Shaping an antibody Fv against a DUF3081 domain-containing protein

The target is a DUF3081 domain-containing protein, or possibly one domain of it, with this sequence: MKHTLLRIANELNELILHSDARIECQFARHNDETFTVYLLHFDDRYELCISHLSISTNYSDEEAQEIYEQMKRVIAGEELINE

The site spans strands bearing hydrophobic side chains, together with nearby loops and a helix that offer glutamates. The binder is an antibody Fv, and it starts as: VH: EVQLVESGGGLVQPGGSLRLSCAASGFTSRNYVMHWVRQAPGKGLEWVASINLRDLITYYADSVKGRFTISADTSKNTAYLQMNSLRAEDTAVYYCARTRARPVPKTDDPGNYWGQGTLVTVSS VL: DIQMTQSPSSLSASVGDRVTITCRASQSLITIFAWYQQKPGKAPKLLIYSATRLASGVPSRFSGSRSGTDFTLTISSLQPEDFATYYCQQYDFLSARLTFGQGTKVEIK

In silico complex, binder last:
């Protein structure tokens, strides 16, 4: 999963370069075995003008892929982050 | 409707252990965070621990780190607080609470819910 | 570490008085703010969420406002049932931590 998260983070950064959306990507270490990729989306339609999605190293490949596809739609401006 | 019901409180001697449960109804989503918050007699509210139900990352107050363990079983809609090496200062009403894991678009649902509490007394 | 400084710690007031309670946050991140009322022997009851939005069933005499990291709870005309302890609460979405103010006890003058 660590190598998959690194690949996802790199792909997200490339997508962000080509987007008009206000997006930050963060890659964070929680401990030796747990890493998280965060996508922060700034948009005034959120209650706090910001929301986020994340993928952690303890996620299944299926769950990680689903969240990554959602991240791409958010970067593309196709949807907001929801429950 | 969302309901949180704590259980497992009681009297225990210093150095002892106790396990609290928080049974939730009305939701099964992993998009929430469960918390334990305590209140010593005559004192204010003190955050104890949190668990994110999606990534299972846990967070603890310094006062309980190393002694308490928060966990969750999403198949039973239940969060737990395992309390070890209990001290007199751990005497409190323990509340469980639920919050959203992330901000959402503007809504009329506050997303914050509390149980009614369970009393833990640590005394000789 | 996130800290909340709530003031005053207590106040005495009469029915009909305007009451103001303030809370100052030490950080301004991805956080949501709430105000709670608590009566003895009861769990905290949500009054205000998202800093300014009134919870369902809460009387309109309660209001919340925000200026930067300063948050205010106002009771425009105090009623007998409003004598209680009030807490501000901050929740940081990234760290999953709750932080509470020290509480303000509102007592009958």
């Amino acid at each position: 999963m660590k190598h998959t998260l690194l690949r996802i983070a790199n792909e997200l950064n490339e997508l962000i370069l080509h987007s008009d959306a206000r997006i930050e990507c963060q890659f964070a270490r929680h401990n030796d075995e747990t890493f998280t990729v965060y996508l922060l989306h700034f948009d005034d339609r959120y209650e706090l003008c910001i929301s986020h999605l994340s993928i952690s190293t303890n996620y299944s490949d299926e769950e990680a892929q689903e969240i990554y596809e959602q991240m791409k739609r958010v970067i593309a401006g196709e949807e907001l982050i929801n429950e | 409707e969302v309901q949180l019901v704590e259980s497992g409180g009681g009297l225990v001697q210093p150095g002892g252990s106790l396990r609290l449960s928080c049974a939730a109804s009305g939701f099964t989503s992993r998009n929430y965070v469960m918390h334990w918050v305590r209140q010593a007699p005559g004192k204010g509210l003190e955050w104890v621990a949190s668990i994110n139900l999606r990534d299972l990352i846990t967070y603890y107050a310094d006062s309980v780190k190393g002694r308490f363990t928060i966990s969750a079983d999403t198949s039973k809609n239940t969060a737990y607080l395992q309390m070890n090496s209990l001290r007199a200062e751990d005497t409190a009403v323990y509340y469980c609470a639920r919050t959203r894991a992330r901000p959402v678009p503007k809504t009329d649902d506050p997303g914050n819910y509390w149980g009614q509490g369970t009393l833990v007394t640590v005394s000789s | 570490d996130i800290q909340m400084t709530q003031s005053p710690s207590s106040l005495s007031a009469s029915v009909g008085d305007r009451v103001t309670i303030t809370c100052r946050a030490s950080q301004s991140l991805i956080t949501i703010f709430a105000w709670y009322q608590q009566k003895p022997g009861k769990a905290p009851k949500l009054l205000i969420y998202s800093a300014t939005r009134l919870a369902s069933g809460v009387p309109s005499r309660f209001s919340g406002s925000r200026s930067g990291t300063d948050f205010t709870l106002t009771i425009s005309s105090l009623q007998p049932e409003d004598f209680a302890t009030y807490y501000c609460q901050q929740y940081d979405f990234l760290s999953a931590r709750l932080t509470f103010g020290q509480g303000t006890k509102v007592e009958i003058k």

Binder residues are marked heavy or light, and numbering runs sequentially along each chain rather than by an antibody scheme. Every structure and every effect on binding here is computed, not measured. Each mutant is built on the working design, the best so far, and compared with it.

1. Problem: How does light T31W, in CDR-L1, affect affinity for the target? Solution: Predicted affinity increases. The threonine only grazes target Leu48, whereas tryptophan lies against target Leu40 and Ile50. A large aromatic ring probably covers this hydrophobic surface better. Other contacts rearrange too: heavy Asp55 gains a hydrogen bond to target Ser56, and light Phe93 moves from target Leu48 to His52. The change is kept.

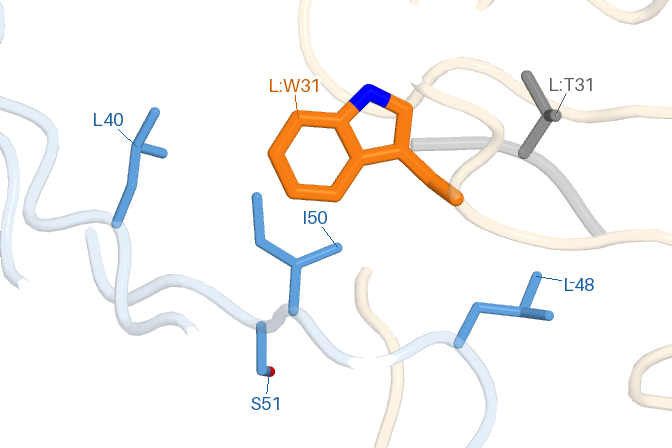
Light T31W, with the old side chain in gray, the new one in orange, and target Leu40, Leu48, Ile50 and Ser51 in blue. Here and below, any dashes link polar atoms that lie close in one sampled model; the text counts only contacts that most of the models share.

2. Problem: Can light I32D, in CDR-L1, be regarded as beneficial for engaging the target? Solution: No, it is predicted to be inconsequential. Aspartate touches target Leu48 more fully than isoleucine does, although a charged group is a poor partner for leucine. Some contacts lapse elsewhere, including the salt bridge from heavy Arg30 to target Glu63. The working design keeps isoleucine.

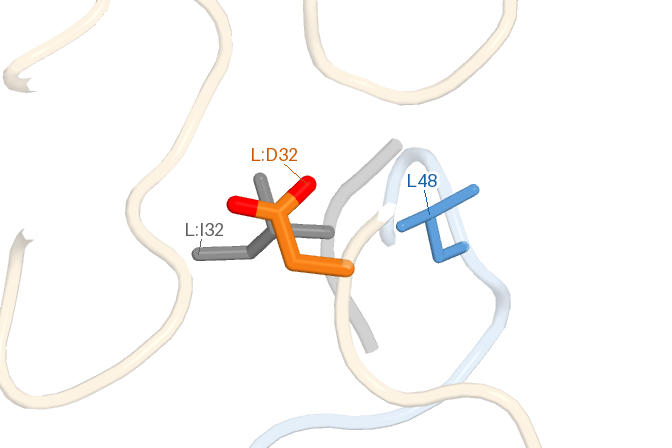
Light I32D beside target Leu48.

3. Problem: Where does the heavy P105L mutant, in CDR-H3, stand relative to the working design? Solution: The two are about level in predicted binding. Leucine rests against target Tyr46, Leu80 and Asn82 just as proline does, so either nonpolar side chain seems to serve. Heavy Arg100 loses its salt bridge to target Glu83 without evident net cost. The change is not adopted.

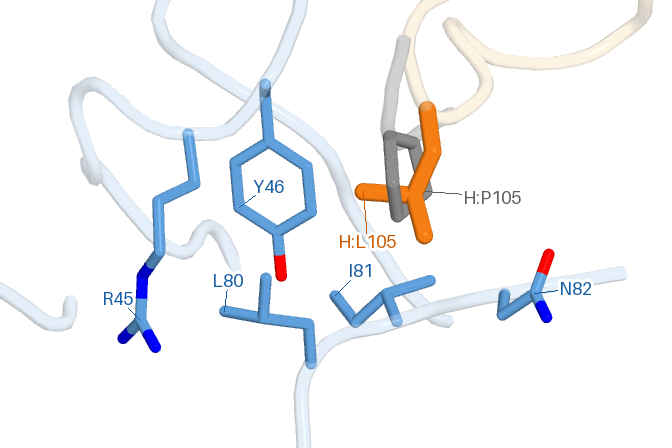
Heavy P105L with target Tyr46, Leu80 and Asn82.

4. Problem: What do light W31S in CDR-L1 and light F93Y in CDR-L3 together do to affinity? Solution: Modelled affinity decreases. Serine gives up the tryptophan's contacts with target Leu40 and Ile50 and merely brushes Leu48, while the ring at light 93 shifts from target His52 to Leu48. Lost hydrophobic cover would fit the first mutant, but the tyrosine's share cannot be separated. Both changes are dropped.

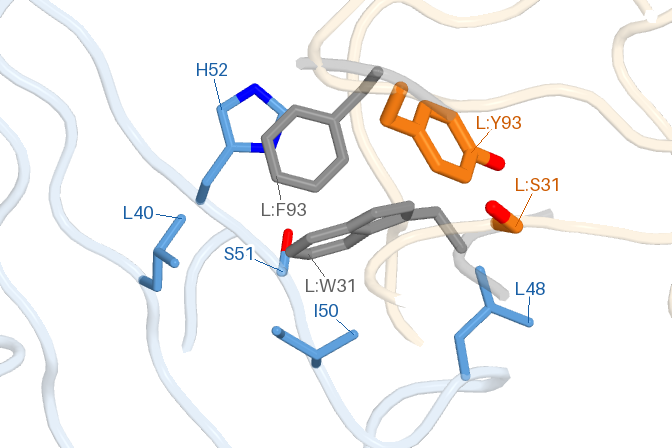
Light W31S and F93Y with target Leu40, Leu48, Ile50 and His52.

5. Problem: Is light I30L, in CDR-L1, beneficial for engaging the target? Solution: No, it is predicted to be detrimental. Isoleucine makes only glancing contact with target Leu48, and leucine settles against target Ile50. That looks like a reasonable hydrophobic pairing, so the contacts do not explain the result. Isoleucine stays.

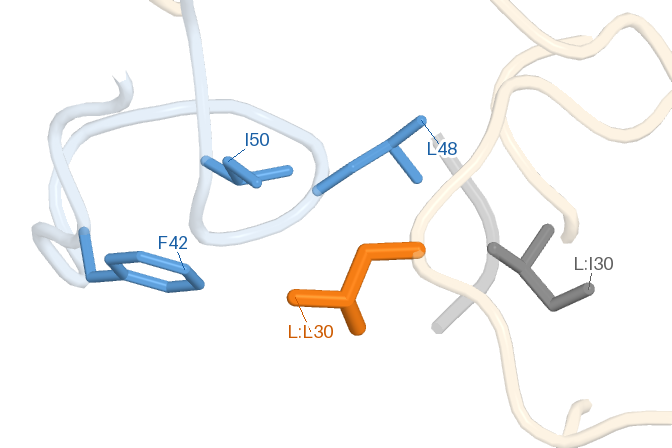
Light I30L near target Phe42, Leu48 and Ile50.

6. Problem: Where does a mutant with heavy R100K in CDR-H3 and light L94G in CDR-L3 stand? Solution: It falls behind the working design in computed binding. The arginine forms a salt bridge with target Glu83, and the leucine leans on target Tyr38 and Leu40. Neither replacement holds a lasting contact. Lysine's shorter reach, glycine's lack of a side chain, or both could be responsible. Neither change is kept.

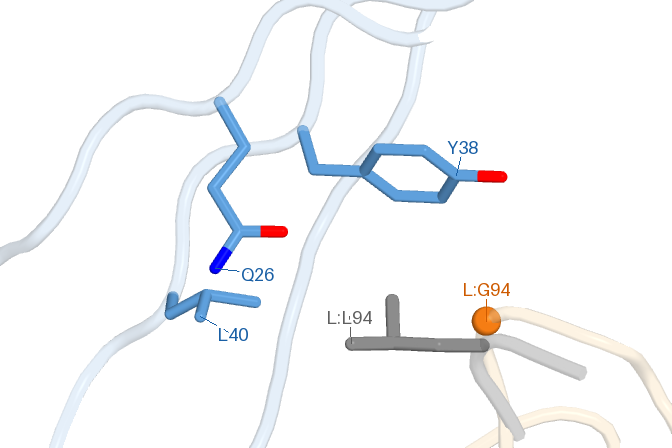
Light L94G with target Gln26, Tyr38 and Leu40.

7. Problem: What is the effect of heavy I57T, in CDR-H2, on affinity? Solution: Affinity is expected to decrease. Isoleucine sits against target His30 and Thr34, while the smaller, more polar threonine only skims target Asn58. Heavy Asp55 also loses its hydrogen bonds to target Ser56 and Asn58, and heavy Arg100 its salt bridge. The isoleucine may help seat its loop, and it remains.

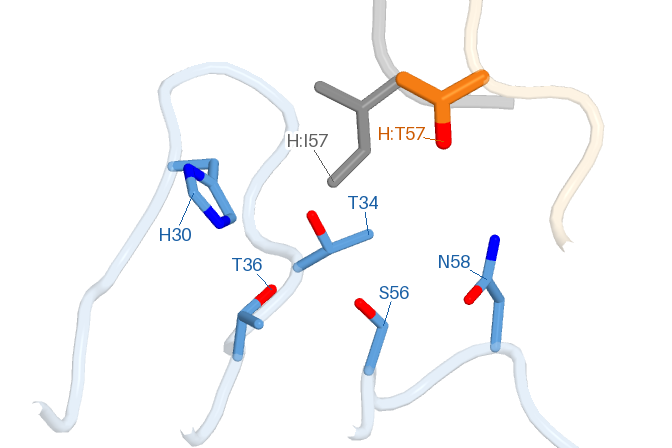
Heavy I57T with target His30, Thr34, Ser56 and Asn58.

8. Problem: Does heavy R102T, in CDR-H3, count as beneficial? Solution: No, it makes little difference to predicted binding. Arginine lies along target His52 and Ile81 and hydrogen-bonds to the backbone of target Asn82. Threonine still touches target His52 and hydrogen-bonds to it and to target Ser51, so the new polar contacts plausibly offset the lost ones. The working design retains arginine.

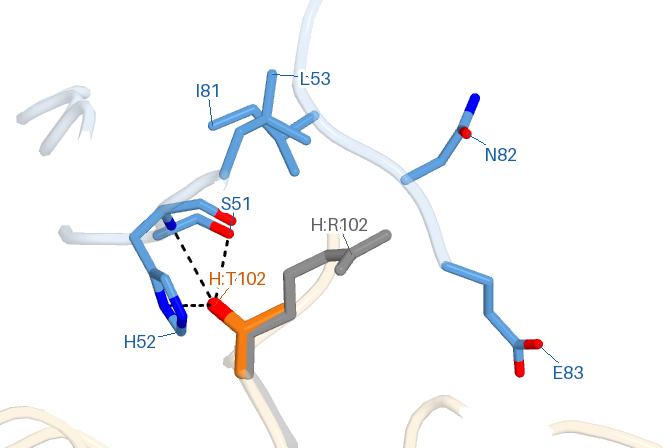
Heavy R102T with target Ser51, His52, Ile81 and Asn82.

9. Problem: How does the heavy R54K mutant, in CDR-H2, compare with the working design? Solution: It is about level in modelled binding. Lysine preserves the contact with target Tyr59 but not the salt bridge to target Glu63, which suggests that this charge pair contributes little. The change is not carried forward.

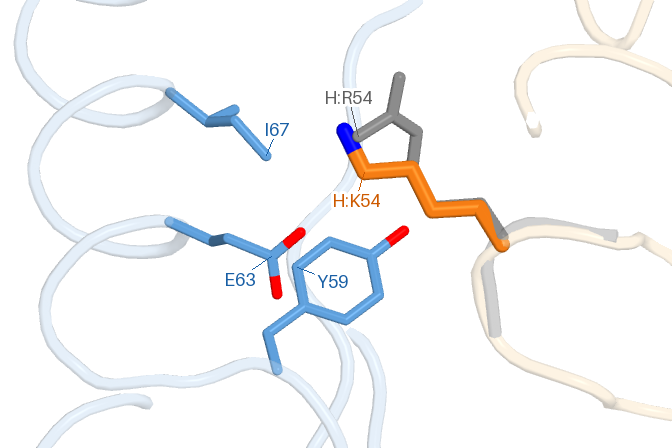
Heavy R54K with target Tyr59, Glu63 and Ile67.

10. Problem: How do heavy K106H in CDR-H3 and light L29R in CDR-L1 together affect affinity? Solution: Predicted affinity increases. The leucine hardly reaches target Phe42, whereas arginine lies against that ring and forms a salt bridge with target Glu24. At heavy 106, lysine grazes target Arg45 and Glu47, and histidine has no stable contact. The new charge pair is a plausible cause, as is removing a positive charge near target Arg45, but neither change is tested alone. Both enter the working design.

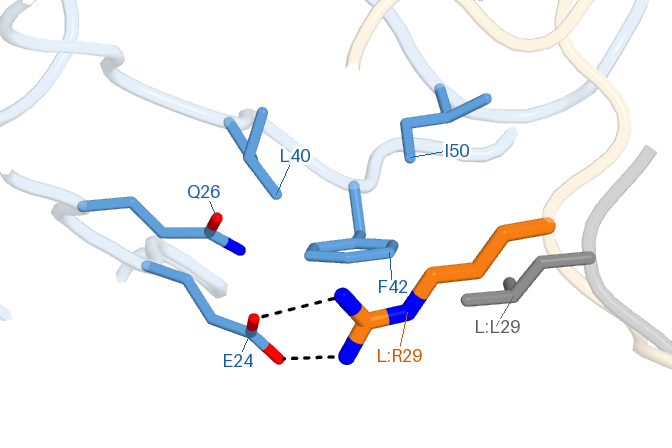
Light L29R with target Glu24, Gln26 and Phe42.

11. Problem: Can heavy R54L in CDR-H2 with heavy P105A in CDR-H3 be regarded as beneficial? Solution: No, the pair is computed to be detrimental. The arginine touches target Tyr59, pairs with Glu63 and makes a backbone hydrogen bond to Asn58, while leucine only brushes target Asn58 and Tyr59. Alanine trades proline's contact with target Asn82 for faint touches around target Tyr46 and Leu80. Looser contact at either position could account for the decline. Both changes are discarded.

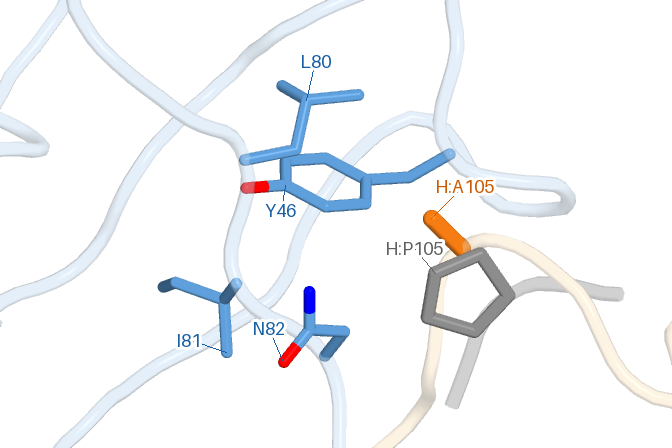
Heavy P105A with target Tyr46, Leu80, Ile81 and Asn82.

12. Problem: Where does a mutant with heavy R30H in CDR-H1 and light R53A in CDR-L2 stand? Solution: It is roughly level with the working design in predicted binding. The salt bridges from heavy Arg30 to target Glu63 and from light Arg53 to target Glu47 vanish, and neither new residue finds a steady partner. Such bridges may add little because water competes for the charges. Both arginines stay.

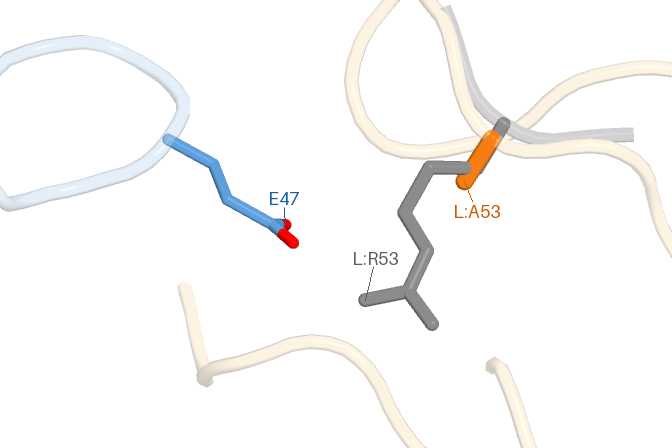
Light R53A beside target Glu47.

13. Problem: What do heavy I57L in CDR-H2 and heavy V104H in CDR-H3 do to affinity? Solution: They have no discernible effect on computed affinity. Leucine, unlike threonine earlier, maintains the isoleucine's contacts with target His30 and Thr34, consistent with a preference for hydrophobic bulk. Histidine meets target Glu83 more fully than valine does, yet the pair brings no net gain. Neither is adopted.

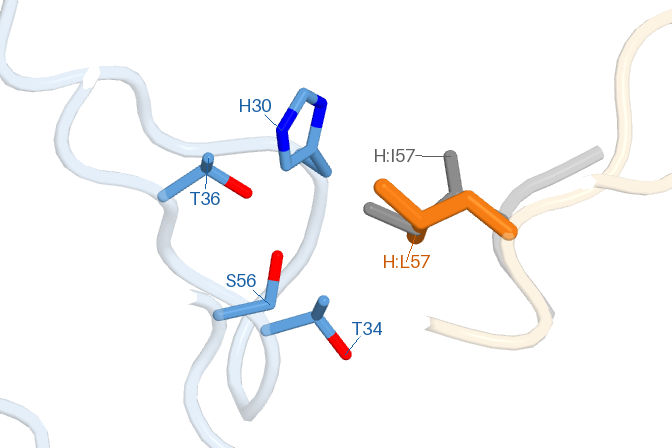
Heavy I57L with target His30, Thr34, Thr36 and Ser56.

14. Problem: Is light S50Y, in CDR-L2, beneficial for engaging the target? Solution: Yes, it is predicted to be beneficial. Serine's hydrogen bond to target Glu47 gives way to a ring lying across target Glu47 and Leu48, which probably buries more surface. CDR-H3 gains contacts too, including heavy Pro103 with target Leu48 and a backbone hydrogen bond from heavy His106 to target Glu47. Light Arg29 and Trp31 lose touch with target Phe42 and Leu40, respectively. The tyrosine is carried forward.

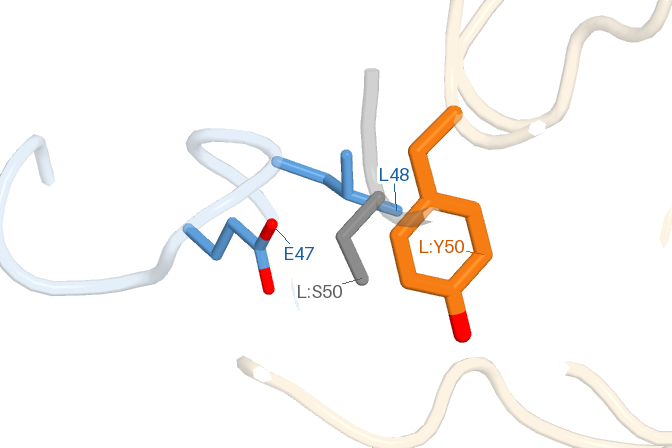
Light S50Y with target Glu47 and Leu48.

15. Problem: Where does the heavy P105E mutant, in CDR-H3, stand relative to the working design? Solution: It is ahead in predicted binding. Proline at this stage rests on target Glu83. Glutamate instead lies against target Tyr46 and Glu47 and hydrogen-bonds to the latter's backbone, while heavy Arg102 regains contact with target Ile81. The hydrogen bond, not seen with leucine or alanine, may help outweigh repulsion between the neighbouring glutamates. The change is kept.

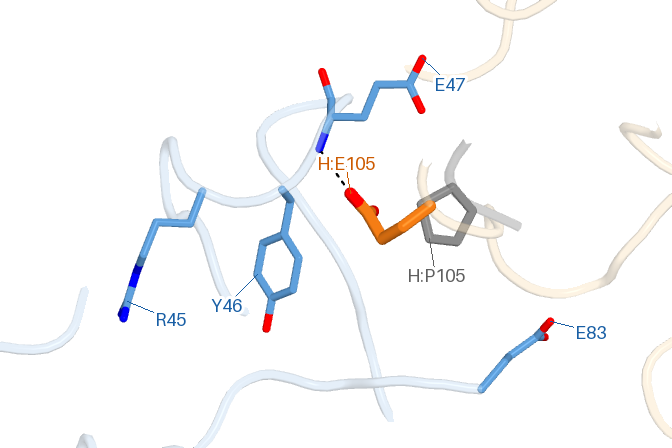
Heavy P105E with target Arg45, Tyr46, Glu47 and Glu83.

The best design overall carries light L29R, T31W and S50Y with heavy P105E and K106H. It is predicted to bind far better than the starting design, and its interface is modelled with confidence. Its sequence is: VH: EVQLVESGGGLVQPGGSLRLSCAASGFTSRNYVMHWVRQAPGKGLEWVASINLRDLITYYADSVKGRFTISADTSKNTAYLQMNSLRAEDTAVYYCARTRARPVEHTDDPGNYWGQGTLVTVSS VL: DIQMTQSPSSLSASVGDRVTITCRASQSRIWIFAWYQQKPGKAPKLLIYYATRLASGVPSRFSGSRSGTDFTLTISSLQPEDFATYYCQQYDFLSARLTFGQGTKVEIK

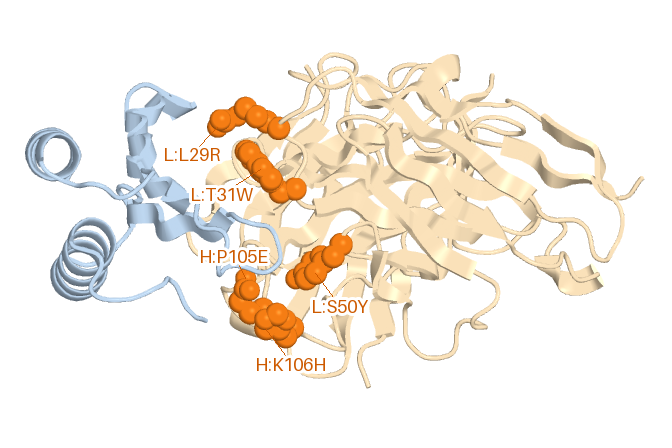
The final complex, with the target in pale blue, the binder in pale orange and the side chains that differ from the start as orange spheres.

Against this target, the predictions favor aromatic cover from the light chain: tryptophan at light 31 over target Ile50 and its hydrophobic neighbours, and tyrosine at light 50 over target Glu47 and Leu48. Light Phe93 and Leu94 extend that cover toward target Tyr38, Leu40 and His52, although neither is tested alone. Heavy 57 appears to need a bulky aliphatic side chain beside target His30.

Among polar residues, the predictions favor glutamate at heavy 105, bonding to the backbone of target Glu47, and the combination of heavy His106 with light Arg29, which reaches target Glu24. Heavy 102 accepts arginine or threonine, both of which hydrogen-bond to the target, and heavy 54 accepts arginine or lysine against target Tyr59. Individual salt bridges to target Glu63 and Glu47 seem dispensable.

The predictions disfavor threonine at heavy 57 and even the conservative leucine at light 30. They also disfavor the paired changes that shrink light 31, light 94, or heavy 54 and 105, so be wary of shortening a side chain until it no longer rests on the target.